The target is a membrane protein from Marinomonas ushuaiensis.

Target sequence: MEVKRFDSAEPYDAKGHFNMSAMRLQGKGVTNLEDYWVGFSTFLPGGGADKASAPTGKVYVVLKGEMTVTSSDGEVILGQYDSCYLPPNTERSIENKTNNPVQMLVISPN

Starting nanobody, numbered sequentially along the chain: QVQLQESGGGLVQPGGSLRLSCAASGTIFRFDVLGWYRQAPGKERELVASILSDGVKAYAESVEGRFTISRDNVKNTLYLQMNSLKPEDTAMYYCRDFDRDSWGQGTQVTVSS

Structure prediction before any mutation:
């Protein structure tokens, strides 16, 4: 069992993201989890990520606030405890269009 | 549980400066998102400034360039430095710990000639 305490988590650079902080909770060398990683992202009002795609799929789980996710298939607003799956190579952007911070998990295979 | 108390408000002339403080009676977790809100008479409460644990900050457009949010995790204190104050900045100012949904009781800022 490998425990990561939130108060020991360190921010990492999330390219194409703005007005936000991203922290790695599990995997990617933070723990010995090898198959996927778990990130914790906090977006200030107006924060988000530029339009981009990745070769790995992503799951977003909103813990607090409302996050807007836009892809080629349209736009959705994820509220508290909503989640979405973005398959590999899906072009998307995300933005906190509200006046409250958004907290969100990001789960991705390596 | 966190209890929040604002101080530093007062009456100031246009162009003046004030520094607000928000003291916490409990431990603020270093990852808590903190912010300042304000409410003018007859208006809804609005976010003025927010700060993340790693120092990332955001400001309302109406105060950007004039106000600076900061935090001191050793003293468990949140600050708002307000410069170049205008009459439209007159409001009750509240600090908030977003993660705990905790609010202070507010401190009045009045900008008047």
């Amino acid at each position: 069992m490998e425990v990561k305490r939130f108060d020991s988590a360190e921010p990492y650079d999330a390219k194409g993201h703005f007005n936000m902080s991203a922290m790695r909770l599990q995997g990617k060398g933070v723990t010995n989890l090898e198959d996927y990683w778990v990130g914790f992202s906090t977006f200030l009002p107006g924060g988000g990520a530029d339009k981009a795609s990745a070769p790995t799929g992503k799951v977003y789980v909103v813990l607090k606030g409302e996050m807007t996710v836009t892809s080629s298939d349209g736009e959705v607003i994820l509220g508290q405890y909503d989640s979405c799956y973005l398959p590999p190579n899906t072009e998307r952007s995300i933005e906190n269009k509200t006046n409250n911070p958004v907290q969100m998990l990001v789960i991705s295979p390596n | 549980q966190v209890q929040l108390q604002e101080s530093g408000g007062g009456l100031v002339q246009p162009g003046g400066s004030l520094r607000l403080s928000c003291a916490a009676s409990g431990t603020i977790f270093r990852f808590d998102v903190l912010g300042w809100y304000r409410q003018a008479p007859g208006k809804e409460r609005e976010l003025v400034a927010s700060i993340l644990s790693d120092g990332v900050k955001a400001y309302a457009e109406s105060v950007e360039g004039r106000f600076t949010i900061s935090r001191d995790n050793v003293k468990n204190t949140l600050y708002l430095q307000m410069n170049s104050l205008k009459p439209e900045d007159t409001a009750m100012y509240y600090c908030r710990d977003f993660d705990r949904d905790s609010w202070g009781q507010g401190t009045q800022v009045t900008v008047s000639s």

All structures and binding effects described here are computed rather than measured.

Should the D54E, V56F, A58T variant bind worse than the starting design? Yes, it is predicted to bind worse, so the start remains the working design. In the binder's CDR2, Asp54 hydrogen-bonds to target Ser21, while Val56 and Ala58 rest against target Asn19 and Leu44, respectively. The variant cannot be placed reliably. All three replacements are larger, so crowding is possible, but no single mutation can be blamed.

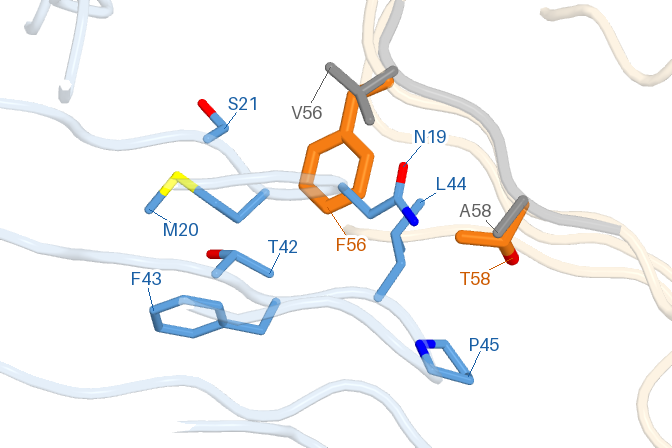
V56F and A58T overlaid on the earlier pose near target Asn19 and Leu44, with old side chains gray, new ones orange and target residues blue. The close-ups each come from a single predicted structure, whose polar contacts are dashed; the text counts only contacts that most of the models share.

Do F31L, S50A and S53T make this a weaker binder? No, predicted binding is about the same, and the working design stays. Leu31 keeps Phe31's contacts with target Phe6 and Asp7 and adds Met23, suggesting that the ring is dispensable. Binder positions 50 and 53 only graze target Leu44 and Met23, before and after.

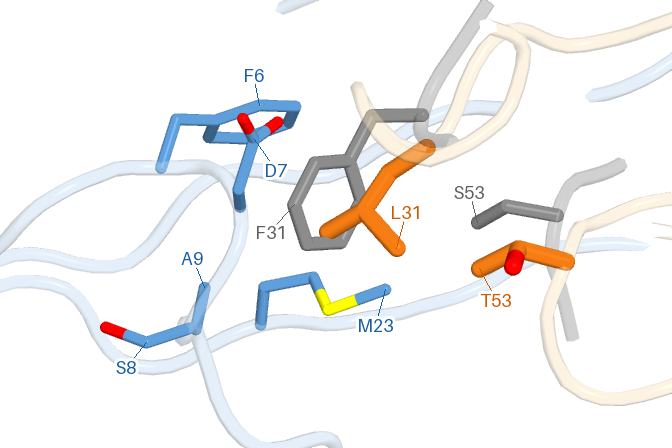
F31L and S53T with target Phe6, Asp7 and Met23.

Does the L52E, S53R, D99Y variant at least match the working design? No, it is predicted to fall far short. Binder Leu52 lies against target Met20, Ser21, Thr42 and Leu44, Ser53 is peripheral, and Asp99 hydrogen-bonds to target Lys64 and Gln103. The new contacts are uncertain, but burying a charge at 52 or losing Asp99's side-chain bond could be costly.

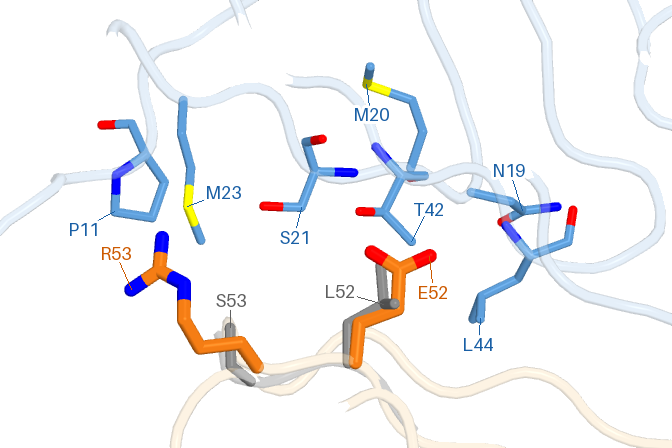
L52E and S53R overlaid on the earlier pose near target Ser21, Met23 and Leu44.

Do L52R, S53Y and V56W impair binding? Yes, modelled binding is impaired, and no dependable arrangement emerges. Three bulky side chains, one charged, enter a binder loop that lies against target Asn19, Met20 and Ser21. They may not fit there.

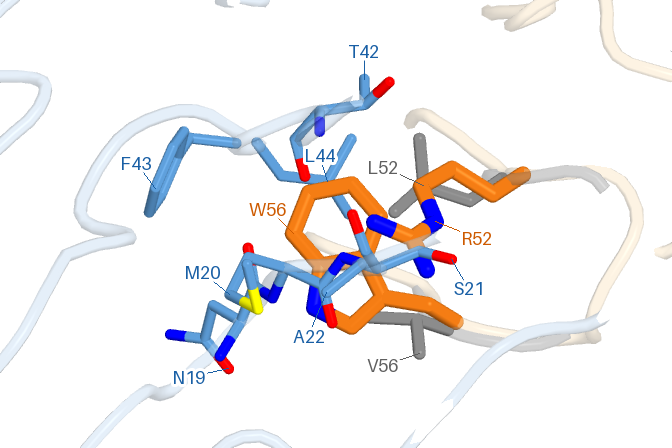
L52R and V56W overlaid on the earlier pose near target Asn19, Met20 and Ser21.

How do L52I, V56A and F98H look for binding? Unremarkable: predicted binding is essentially unchanged, and they are not adopted. Binder Ile52 keeps all of leucine's partners, while Ala56 only brushes target Asn19. His98 retains Phe98's backbone hydrogen bond to target Lys64 and its packing against Pro101, though not against Asn100. A similar hydrophobe at 52 and another ring at 98 appear acceptable.

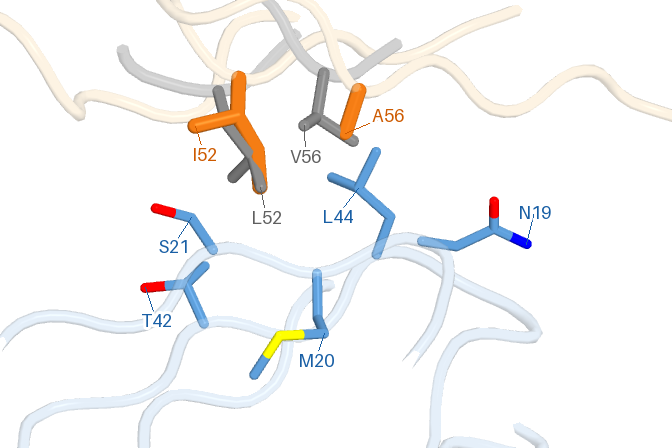
L52I and V56A with target Asn19, Thr42 and Leu44.

Is the V33W variant worth synthesizing for tighter binding? No, it is expected to bind far worse. Val33 in the binder's CDR1 sits against target Pro101, and with tryptophan there the complex has no clear geometry. This lone mutation suggests that the space suits a compact side chain and cannot hold an indole ring.

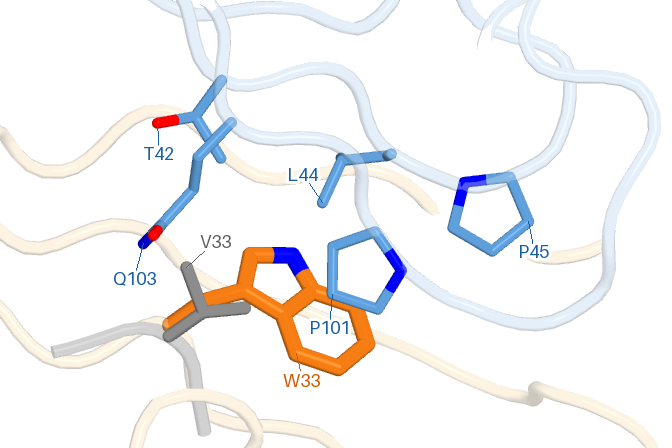
V33W with target Thr42, Leu44 and Pro101.

Should the L52D variant bind worse than the working design? Yes, far worse by prediction, with no trustworthy placement. Here position 52 is tested alone. Aspartate probably gives up leucine's packing against target Met20, Ser21, Thr42 and Leu44, and its carboxylate would have to shed water on an uncharged patch.

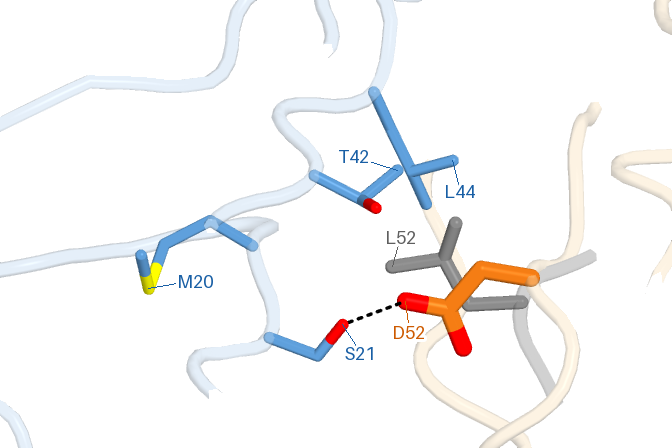
L52D with target Met20, Ser21, Thr42 and Leu44.

Do F31D, S53A and D54E weaken the binder? Yes, computed binding is weaker, and the new contacts are unresolved. Binder Ser53 has little contact to lose, but Asp31 would put a negative charge where phenylalanine meets target Phe6 and Asp7. The longer Glu54 might also miss the hydrogen bond to target Ser21.

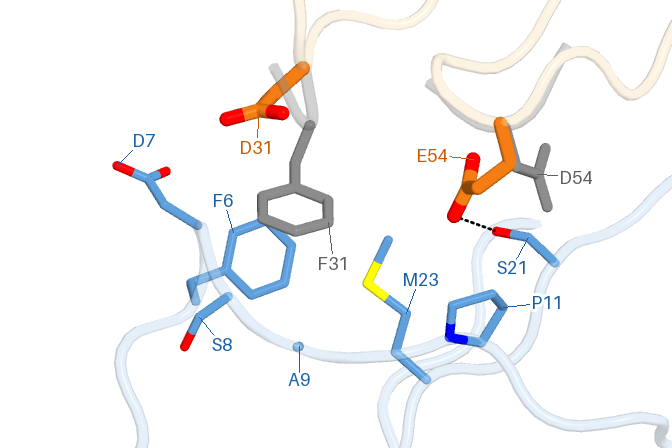
D54E and F31D with target Phe6, Asp7 and Ser21.

Does the L52R, F98T, D101P variant clear the bar set by the working design? No, the prediction puts it far below and leaves its position unsettled. Binder position 52 again takes a charge, and Thr98 lacks the ring that lies on target Asn100 and Pro101. Binder Asp101 hardly reaches target Lys64, though a proline there could reshape CDR3.

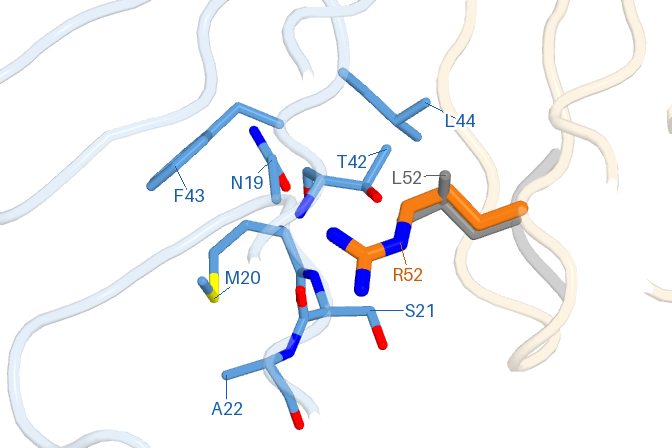
L52R overlaid on the earlier pose near target Ser21, Thr42 and Leu44.

Do F31G, S50D and F98H harm binding? Yes, predicted binding is worse, with no reliable fit. Since histidine at 98 is tolerated in an earlier variant, suspicion falls on the other mutations. Glycine removes the side chain covering target Phe6, and aspartate brings a charge near the target's nonpolar Leu44 and Pro45.

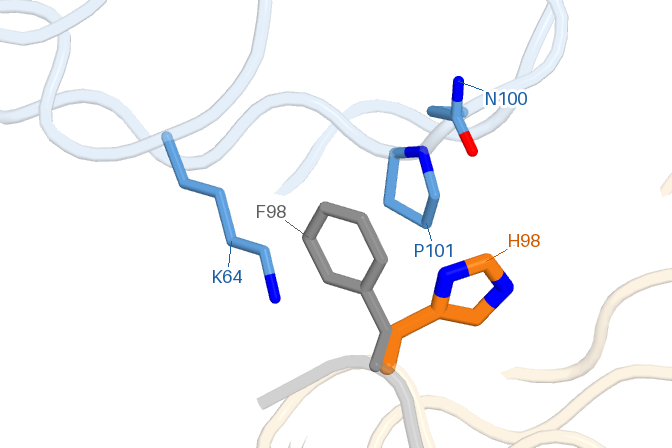
F98H with target Lys64, Asn100 and Pro101.

How does the R30Y, L52K, F98T variant look? Very poor: modelled binding deteriorates sharply, and its contacts cannot be assigned. Binder Arg30's hydrogen bond to the backbone of target Asp7 is given up, along with the ring at 98. Lys52 fits the pattern of charges faring badly there, although its share cannot be separated.

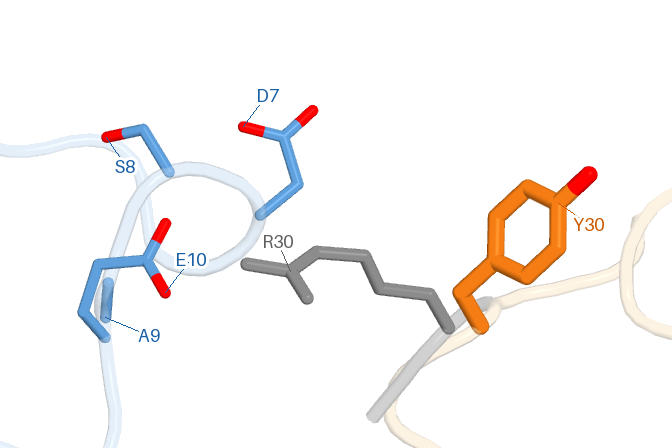
R30Y overlaid on the earlier pose near target Asp7 and Glu10.

Is D54R worth making if the goal is tighter binding? Yes, it is predicted to bind better, and it becomes the working design. Binder Asp54's hydrogen bond to target Ser21 disappears, and Arg54 finds no consistent partner, so direct contacts do not explain the gain. Elsewhere, binder Val33 gains target Leu44, Val56 gains target Met20, and Asp99 forms a salt bridge with target Lys64, while Leu52 loses target Met20 and Leu44. The charge reversal may suit the target's acidic Glu10 and Asp13.

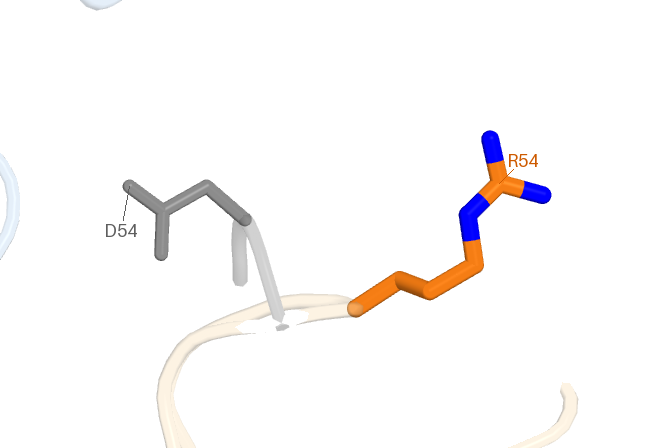
D54R with the old binder overlaid on the new pose and no target residue close enough to draw.

Should F31L, L52P and V56L leave the binder worse than this working design? Yes, much worse in the prediction, which yields no convincing complex. Leucine at 31 is tolerated earlier. Proline may distort CDR2 where Leu52 meets target Ser21 and Thr42, and a longer residue at 56 may crowd target Asn19, Met20 and Leu44.

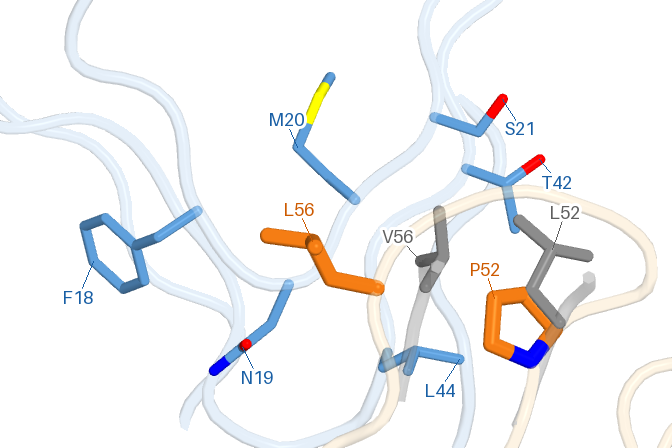
V56L and L52P overlaid on the earlier pose near target Asn19, Met20 and Thr42.

Do F31N, L52V and F98Y make a weaker binder? No, a stronger one is predicted, and all three are carried forward. Binder Asn31 still touches target Phe6, adds Met23, and hydrogen-bonds to the backbones of Phe6 and Ala9, which a phenylalanine side chain cannot do. Val52 keeps target Ser21 and Thr42 and regains Leu44. Where Phe98 rests only on target Pro101, Tyr98 also lies against Lys64 and Gln103, bonds to Pro101's backbone, and bonds through its own backbone to Lys64. The added hydrogen bonds plausibly help, but the credit belongs to the set.

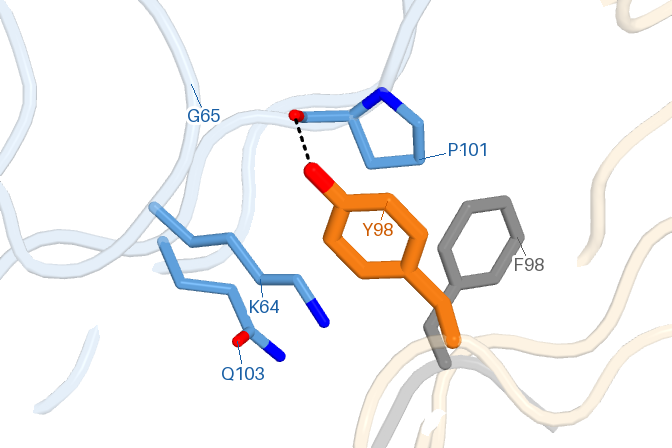
F98Y near target Lys64, Pro101 and Gln103, with the old binder overlaid on the new pose.

Is the S50E, R54V, Y98V variant at least as good as the working design? No, its computed binding falls far short. By now binder Arg54 hydrogen-bonds to the backbone of target Pro11 and pairs with Asp13, and valine loses both. Val98 keeps target Lys64 and Pro101 but loses Gln103 and the bond to Pro101's backbone. Glu50 presses on target Pro101, where serine only skims Leu44 and Pro45, and the binder's framework Tyr37 and Leu47 lose contacts. Any of these changes could contribute.

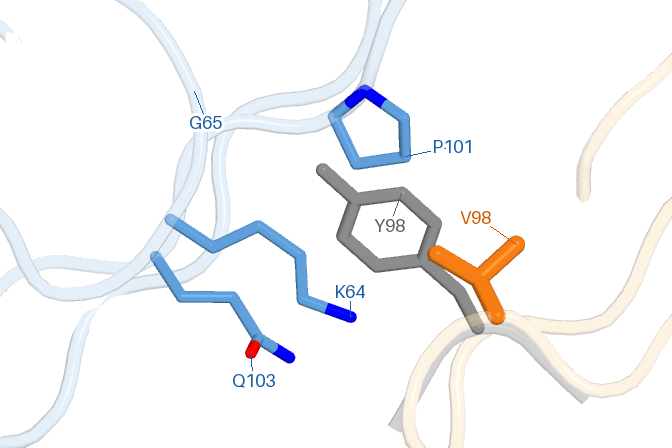
Y98V with target Lys64, Pro101 and Gln103.

Do R30K, D32N and S53G impair binding? No, they improve predicted binding and join the working design. Binder Lys30 trades arginine's bond to the backbone of target Asp7 for a salt bridge with Glu10. Asn32 removes a negative charge close to target Asp7 and just brushes Phe6. Gly53, like serine, scarcely meets target Pro11 and Ser21. Binder Arg54 switches from target Asp13 to Glu10, while Val33 loses target Thr42 and Tyr37 its bond to target Asn100. Better charge matching is a plausible explanation, though no mutation is isolated.

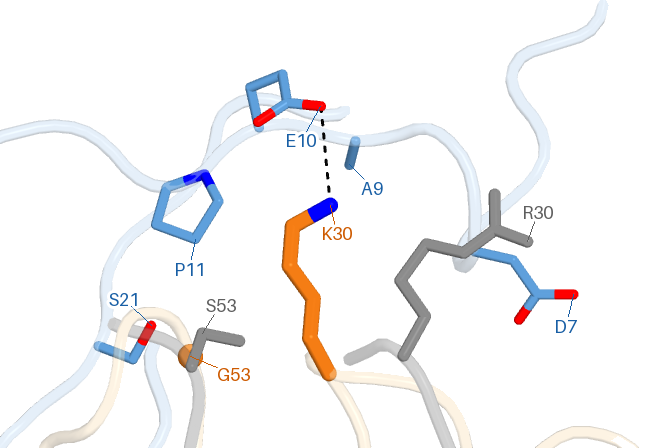
R30K and S53G with target Asp7, Glu10, Pro11 and Ser21.

The best design overall carries R30K, F31N, D32N, L52V, S53G, D54R and F98Y. It is predicted to bind far better than the start, with a confidently modelled interface.

Final sequence: QVQLQESGGGLVQPGGSLRLSCAASGTIFKNNVLGWYRQAPGKERELVASIVGRGVKAYAESVEGRFTISRDNVKNTLYLQMNSLKPEDTAMYYCRDYDRDSWGQGTQVTVSS

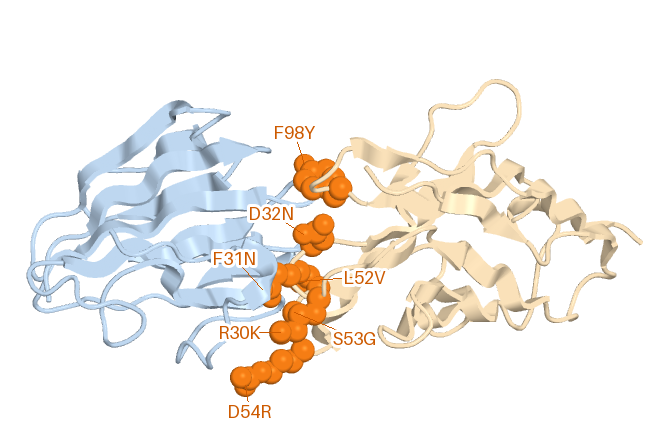
The whole final complex, with the target pale blue, the binder pale orange and side chains that differ from the start as orange spheres.

Against this target, the predictions favor a compact, nonpolar center. Binder position 52 suits valine, leucine or isoleucine against target Ser21, Thr42 and Leu44, and position 33 suits valine against target Leu44 and Pro101. Binder Leu47, Ser50, Val56 and Ala58 complete that surface. Position 98 does best with a ring, with tyrosine reaching target Lys64, Pro101 and Gln103, while binder Asp99 also bonds to Gln103.

Facing the target's acidic N-terminal stretch, the predictions favor positive side chains at binder positions 30 and 54, a neutral one at 32, and asparagine at 31 to bond with the target backbone. Of these gains, only Arg54 is tested alone.

The clearest things to avoid are charge at binder position 52 and great bulk at 33. Combined variants also argue, less firmly, against proline at 52, acids at 31 or 50, larger residues at 56, and threonine or valine at 98.